Engineer: The target is a carrier domain-containing protein from Paenibacillus.

Target sequence: MNRDAIEHEIAGIIQNMLKLPFVDADTDLIGETGVLDSLTVMRLLAEIERRYDFTLDEDDLTLDSISSIKRLAEWVIHSKQAGQ

Starting minibinder: NYLILRLRLDSGEIIVVTLKTSISESGKLLIKDTVHVGTMTIEVDLNEEEKLTVKLTDGDTVMVETFDVTGLDERSVKRVIMITLLAFIDSLN

The two are predicted to dock like this:
Amino acid sequence: MNRDAIEHEIAGIIQNMLKLPFVDADTDLIGETGVLDSLTVMRLLAEIERRYDFTLDEDDLTLDSISSIKRLAEWVIHSKQAGQ
Amino acid sequence: NYLILRLRLDSGEIIVVTLKTSISESGKLLIKDTVHVGTMTIEVDLNEEEKLTVKLTDGDTVMVETFDVTGLDERSVKRVIMITLLAFIDSLN
């Protein structure tokens, strides 16, 4: 899986959810400077699972793993490799 | 019935939170429980209208979040609570 492609797709999901013209891969998602609330993050995770047809490992659900598009893309890649 | 939350902090520490649950007459998930973990108080309310309220207190720090979780299954509700807890714990550091 290509990390840049995954980051772009995640950014696209967030753009659609928030009705934004652009979302930077470095955008903080949750936490003090984050742009998403917990429900929106949960819905983002569900959409990722649907698009990539897998279940994210909740043992890896940490604030860091959901803190940015880059970290989330790393979690997606790791989860797909572990599931294969 | 219970909802068990196993939270992995960025430090590697694991916190386990167990919340009492029930099912309404209409088949909806209900939560009304208060749990203490160290100095933190976790209050969770999910009512018949599918409104989830999470109130988190640690000393003088208070966070209250309310979410419309209409149509979400138990796993999704669990994730919303877990993410809210993680964000609150991070805000304490």

All structures and binding effects here are predicted by computation rather than measured.

What does L72V+K78E+I83F do to the binder?

Analyst: Loop residue L72 touches target M42. On the binder's helix, K78 forms a salt bridge with target E58, and I83 nestles among target S38, V41, M42, L61 and I66. The design ranks far lower, so the start remains the parent sequence. V72 shifts to target L39, E78 loses the bridge, and F83 trades target V41 and L61 for I30 and L63. Charge reversal and crowding are both plausible causes.

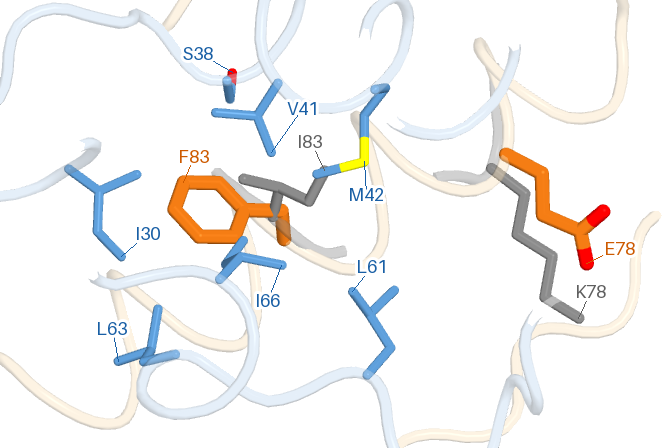
I83F and K78E with target residues including V41, M42 and L61; old side chains are gray, new ones orange and target residues blue. These views use one predicted model apiece and draw its polar contacts as dashes; the text goes by what most predictions agree on, which may be fewer bonds.

Engineer: What about S76M+L86I+D90Y?

Analyst: All lie on the helix: S76 meets target M42, L86 target L61 and T62, and D90 target L63. This ranks worse than the parent sequence. Those contacts survive, and I86 adds L63, but binder D10 loses its hydrogen bond to the backbone of target D64. That loss may contribute, though no single change can be blamed.

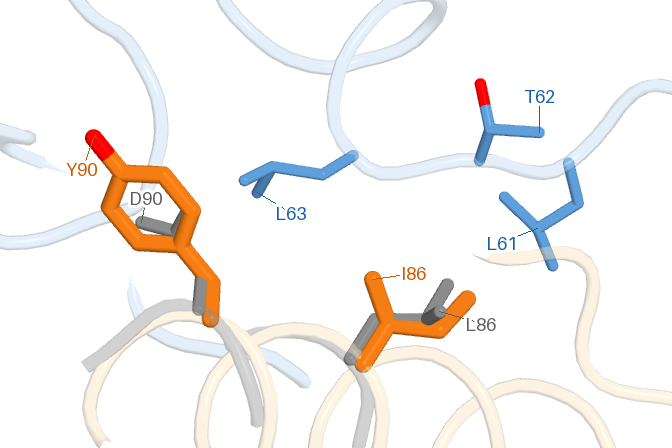
L86I and D90Y beside target L61, T62 and L63.

Engineer: And V80T alone?

Analyst: V80, on the helix, rests against target S38, L39 and M42. The change is predicted to be neutral and is not kept. T80 holds S38 and L39 but lets go of M42. Threonine has nearly valine's shape, which probably explains why its hydroxyl is tolerated.

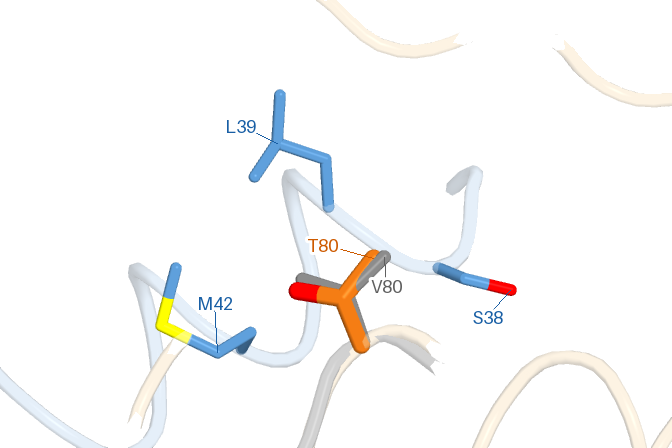
V80T with target S38, L39 and M42.

Engineer: How does I83R fare?

Analyst: I83 sits in the largely hydrophobic patch around target V41, M42, L61 and I66. Arginine there is predicted to be strongly deleterious. The binder's placement becomes too uncertain to describe contacts. Most likely, the patch cannot accommodate a long, charged side chain that needs water or a partner.

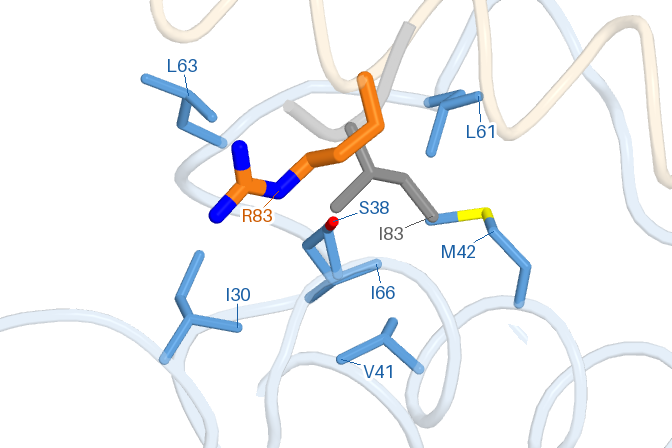
I83R amid target residues including V41, M42, L61 and I66.

Engineer: What happens with R6H+T84Y+D90I?

Analyst: R6, on the first strand, pairs with target D59. T84 hydrogen-bonds to target S38 through both side chain and backbone, and D90 touches target L63. The design ranks far worse. H6 loses the salt bridge, Y84 keeps only the backbone hydrogen bond, and binder E65 approaches the like-charged target D37. Binder D10 also loses its hydrogen bond. I90 adds target I30 and G31, but the polar losses seem to outweigh that.

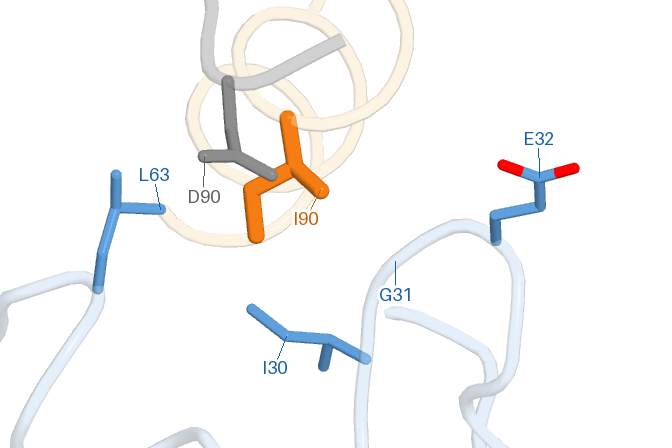
D90I near target I30, G31, E32 and L63.

Engineer: What do the predictions say about R8K+V54I+V80T?

Analyst: R8, on the first strand, touches target T62 and hydrogen-bonds to the backbone of target D59. V54, on the fifth strand, has no lasting contact with the target, while V80 meets target S38, L39 and M42. Together the changes rank higher, and this becomes the parent sequence. K8 retains only T62, T80 only L39, and I54 stays clear of the target. Binder F67 gains target D37, while binder A87 loosens from target I30. These contacts don't explain the gain. Since V80T alone is neutral, it probably involves the other changes or the combination.

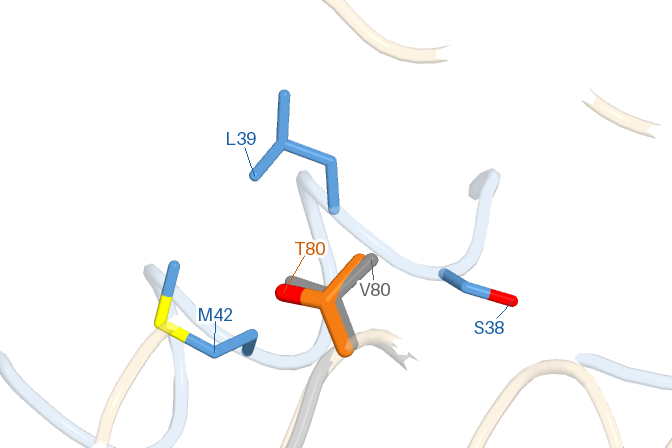
V80T next to target S38, L39 and M42.

Engineer: What does A87V do to that parent sequence?

Analyst: A87, near the end of the helix, only grazes target I30 and L63. The design ranks about level, so alanine stays. V87 makes firmer contact with I30, but extra packing at this spot apparently adds little.

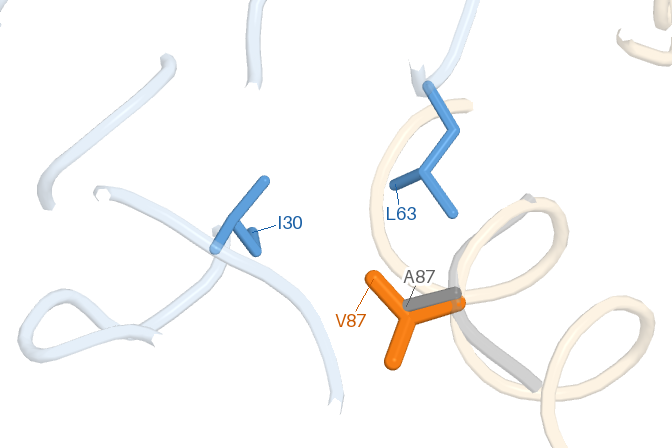
A87V with target I30 and L63.

Engineer: How about D10N+F67N+A87S?

Analyst: Loop residue D10 touches target D64 and hydrogen-bonds to its backbone. F67, on the sixth strand, covers target D37, S38 and L39, and A87 skims target I30 and L63. The combination is predicted to diminish binding. N10 keeps the hydrogen bond and S87 the faint contacts, but N67 reaches only L39. Although binder E65 gains a hydrogen bond to S38, losing the aromatic ring's broad surface is a plausible cost.

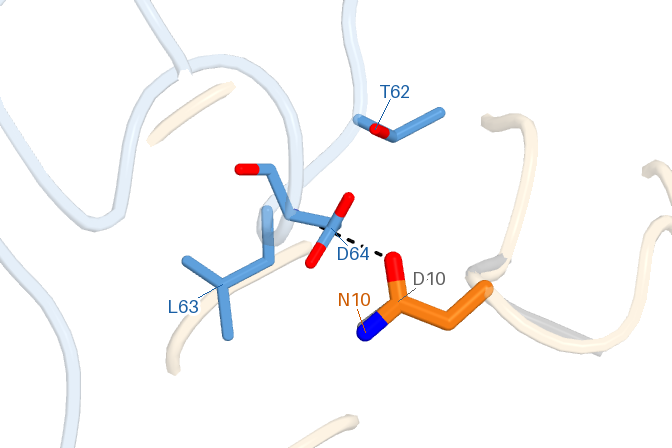
D10N beside target T62, L63 and D64.

Engineer: And S76I by itself?

Analyst: S76 lies against target M42. With isoleucine, the design ranks much lower. I76 hardly reaches M42, and binder L72 loses it too, while binder F67 parts from target D37. A side chain branched so close to the helix backbone may fit poorly here and unsettle its neighbors.

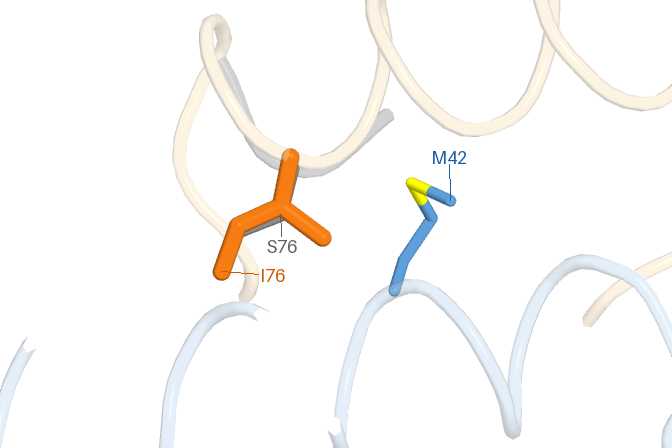
S76I and target M42.

Engineer: Where does D68F+L72Y+L86M rank?

Analyst: D68, on the sixth strand, brushes target L39. L72 touches target M42, and L86 target L61 and T62. The design ranks below the parent sequence. F68 still only brushes L39, Y72 adds target R43 and M86 adds target L63, but binder D10 comes away from target D64. The bulkier residues may shift the binder enough to break that hydrogen bond.

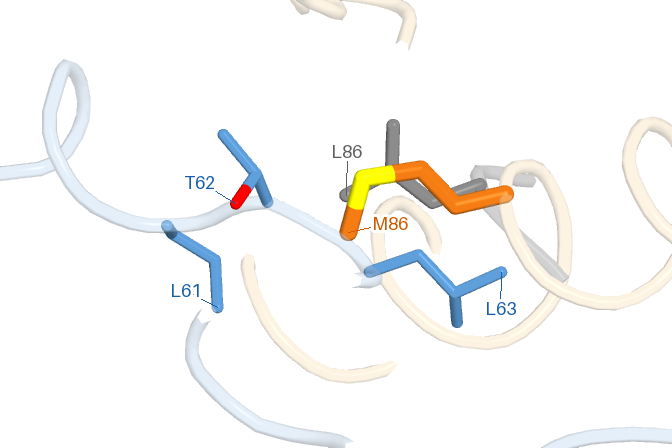
L86M against target L61, T62 and L63.

Engineer: What is the effect of M82L?

Analyst: M82, on the helix, leans on target L61. The swap is predicted to be neutral, and methionine stays. L82 makes only glancing contact with L61, which suggests that this contact carries little of the interface.

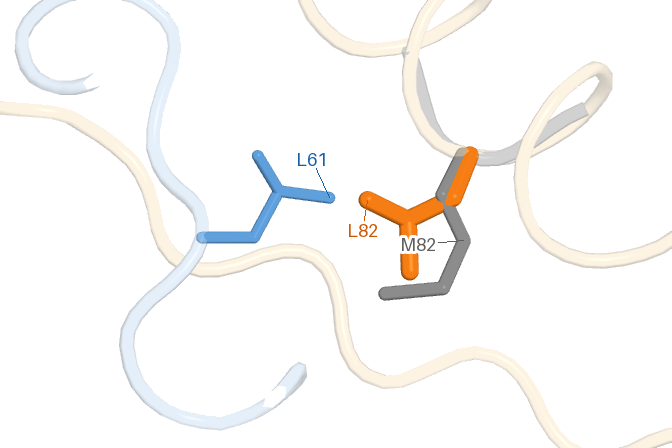
M82L beside target L61.

Engineer: What about D68S+L86A+A87M?

Analyst: D68 lightly touches target L39, L86 rests on target L61 and T62, and A87 grazes target I30 and L63. This design ranks worse. A86 gives up its old partners for L63, while S68 and M87 make only faint contacts. Binder R75 gains a salt bridge to target E58, but that probably cannot make up for the leucine's lost packing.

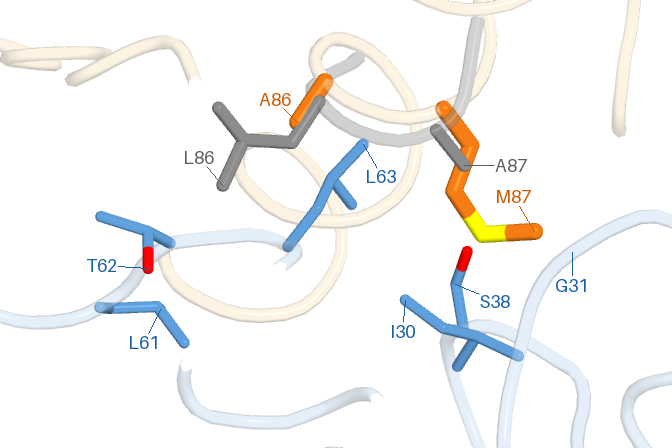
L86A and A87M with target residues including I30, L61, T62 and L63.

Engineer: How does S76E compare?

Analyst: Serine's partner here is target M42. Glutamate ranks about the same and is not carried forward. E76 keeps the M42 contact, so size alone seems not to be isoleucine's problem. Glutamate is unbranched near the backbone and may turn its charge toward water.

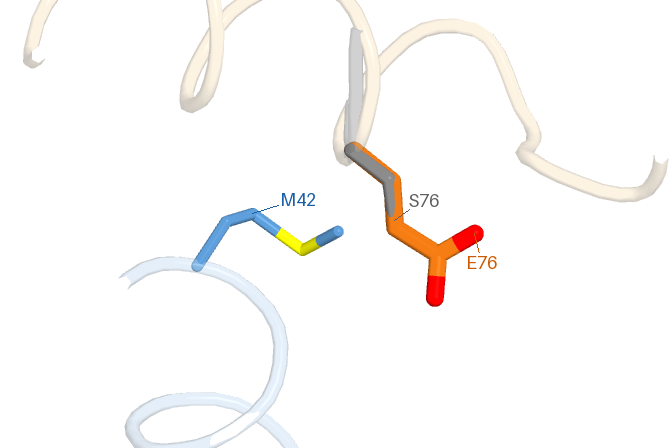
S76E and target M42.

Engineer: And S76L+K78I+L86V?

Analyst: S76 touches target M42, K78 bridges to target E58, and L86 meets target L61 and T62. These changes are predicted to diminish binding sharply. L76 reaches M42 and target R43, but I78 loses the bridge and V86 merely skims target L63. Binder L72, M82 and I83 also lose target M42, L61 and V41, respectively. Several losses probably add up, so their shares are unclear.

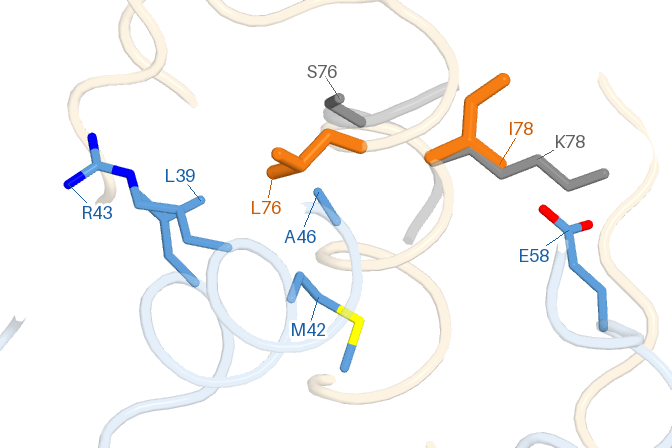
S76L and K78I with target residues including M42, R43 and E58.

Engineer: What comes of R75M+I83V+A87S?

Analyst: R75, early in the helix, forms a salt bridge with target E49. I83 occupies the hydrophobic patch, and A87 grazes target I30 and L63. The design ranks lower. M75 makes no lasting contact, V83 exchanges target M42 for I30, and S87 only brushes L63. Binder R79 also loses its bridge to target E58. Weaker charge pairing and a less well filled patch could both contribute.

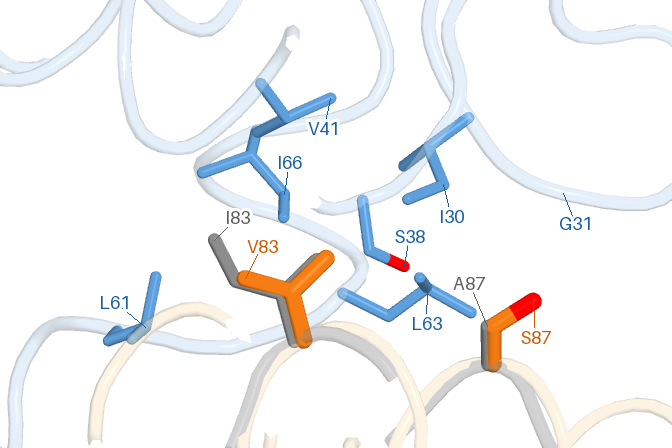
I83V and A87S among target residues including I30, V41, L61 and I66.

Engineer: What does R79I do?

Analyst: R79, on the helix, forms salt bridges with target E49 and E58 and hydrogen-bonds to the backbone of target L56. Replacing it is predicted to be beneficial, and the design becomes the parent sequence. I79 lies against target M42 and E58. Binder R75 keeps E49 and takes over the E58 bridge and the L56 hydrogen bond, although binder M82 leaves target L61. The likely gain is hydrophobic packing against M42 while a neighboring arginine covers the polar duties.

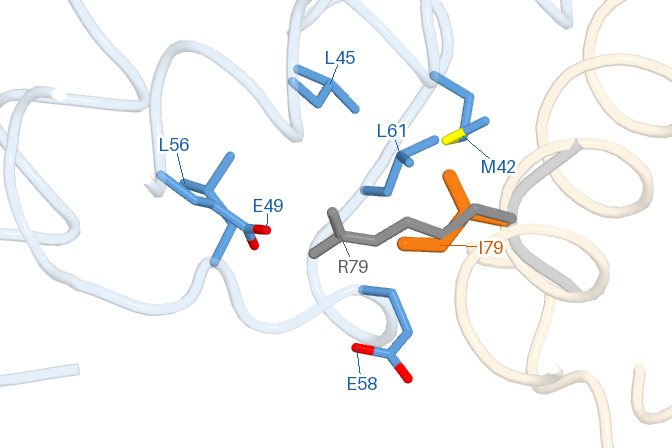
R79I with target residues including M42, E49, L56 and E58.

Engineer: Which design is best overall?

Analyst: The one carrying R8K+V54I+R79I+V80T. It ranks far higher than the start, and its interface is predicted with confidence.

Final sequence: NYLILRLKLDSGEIIVVTLKTSISESGKLLIKDTVHVGTMTIEVDLNEEEKLTIKLTDGDTVMVETFDVTGLDERSVKITIMITLLAFIDSLN

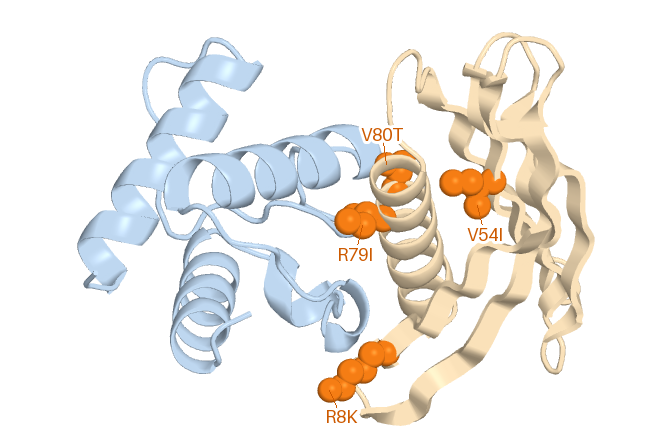
The final complex, with the target pale blue, the binder pale orange and side chains that differ from the start as orange spheres.

Engineer: So what does this target want from a binder?

Analyst: The predictions favor a helix with aliphatic side chains facing the target's hydrophobic patch: I83 against target V41, M42, L61 and I66, I79 against M42, and L86 against L61 and T62. Beside these, they favor positive charges at binder 75 and 78 for target E49 and E58. The best design also keeps hydrogen bonds from T84 to target S38 and from D10 to the backbone of target D64, with F67 covering target D37 to L39. Much of the support for these surrounding positions comes from combined changes, so it is less certain.

Binder positions 80, 82 and 87 tolerate conservative swaps, and 76 accepts serine or glutamate. The clearest things to avoid are arginine at 83 and isoleucine at 76. Designs that remove the charge at 75 or 78, shrink 86 or break the D10 hydrogen bond also rank lower, though always with other changes present.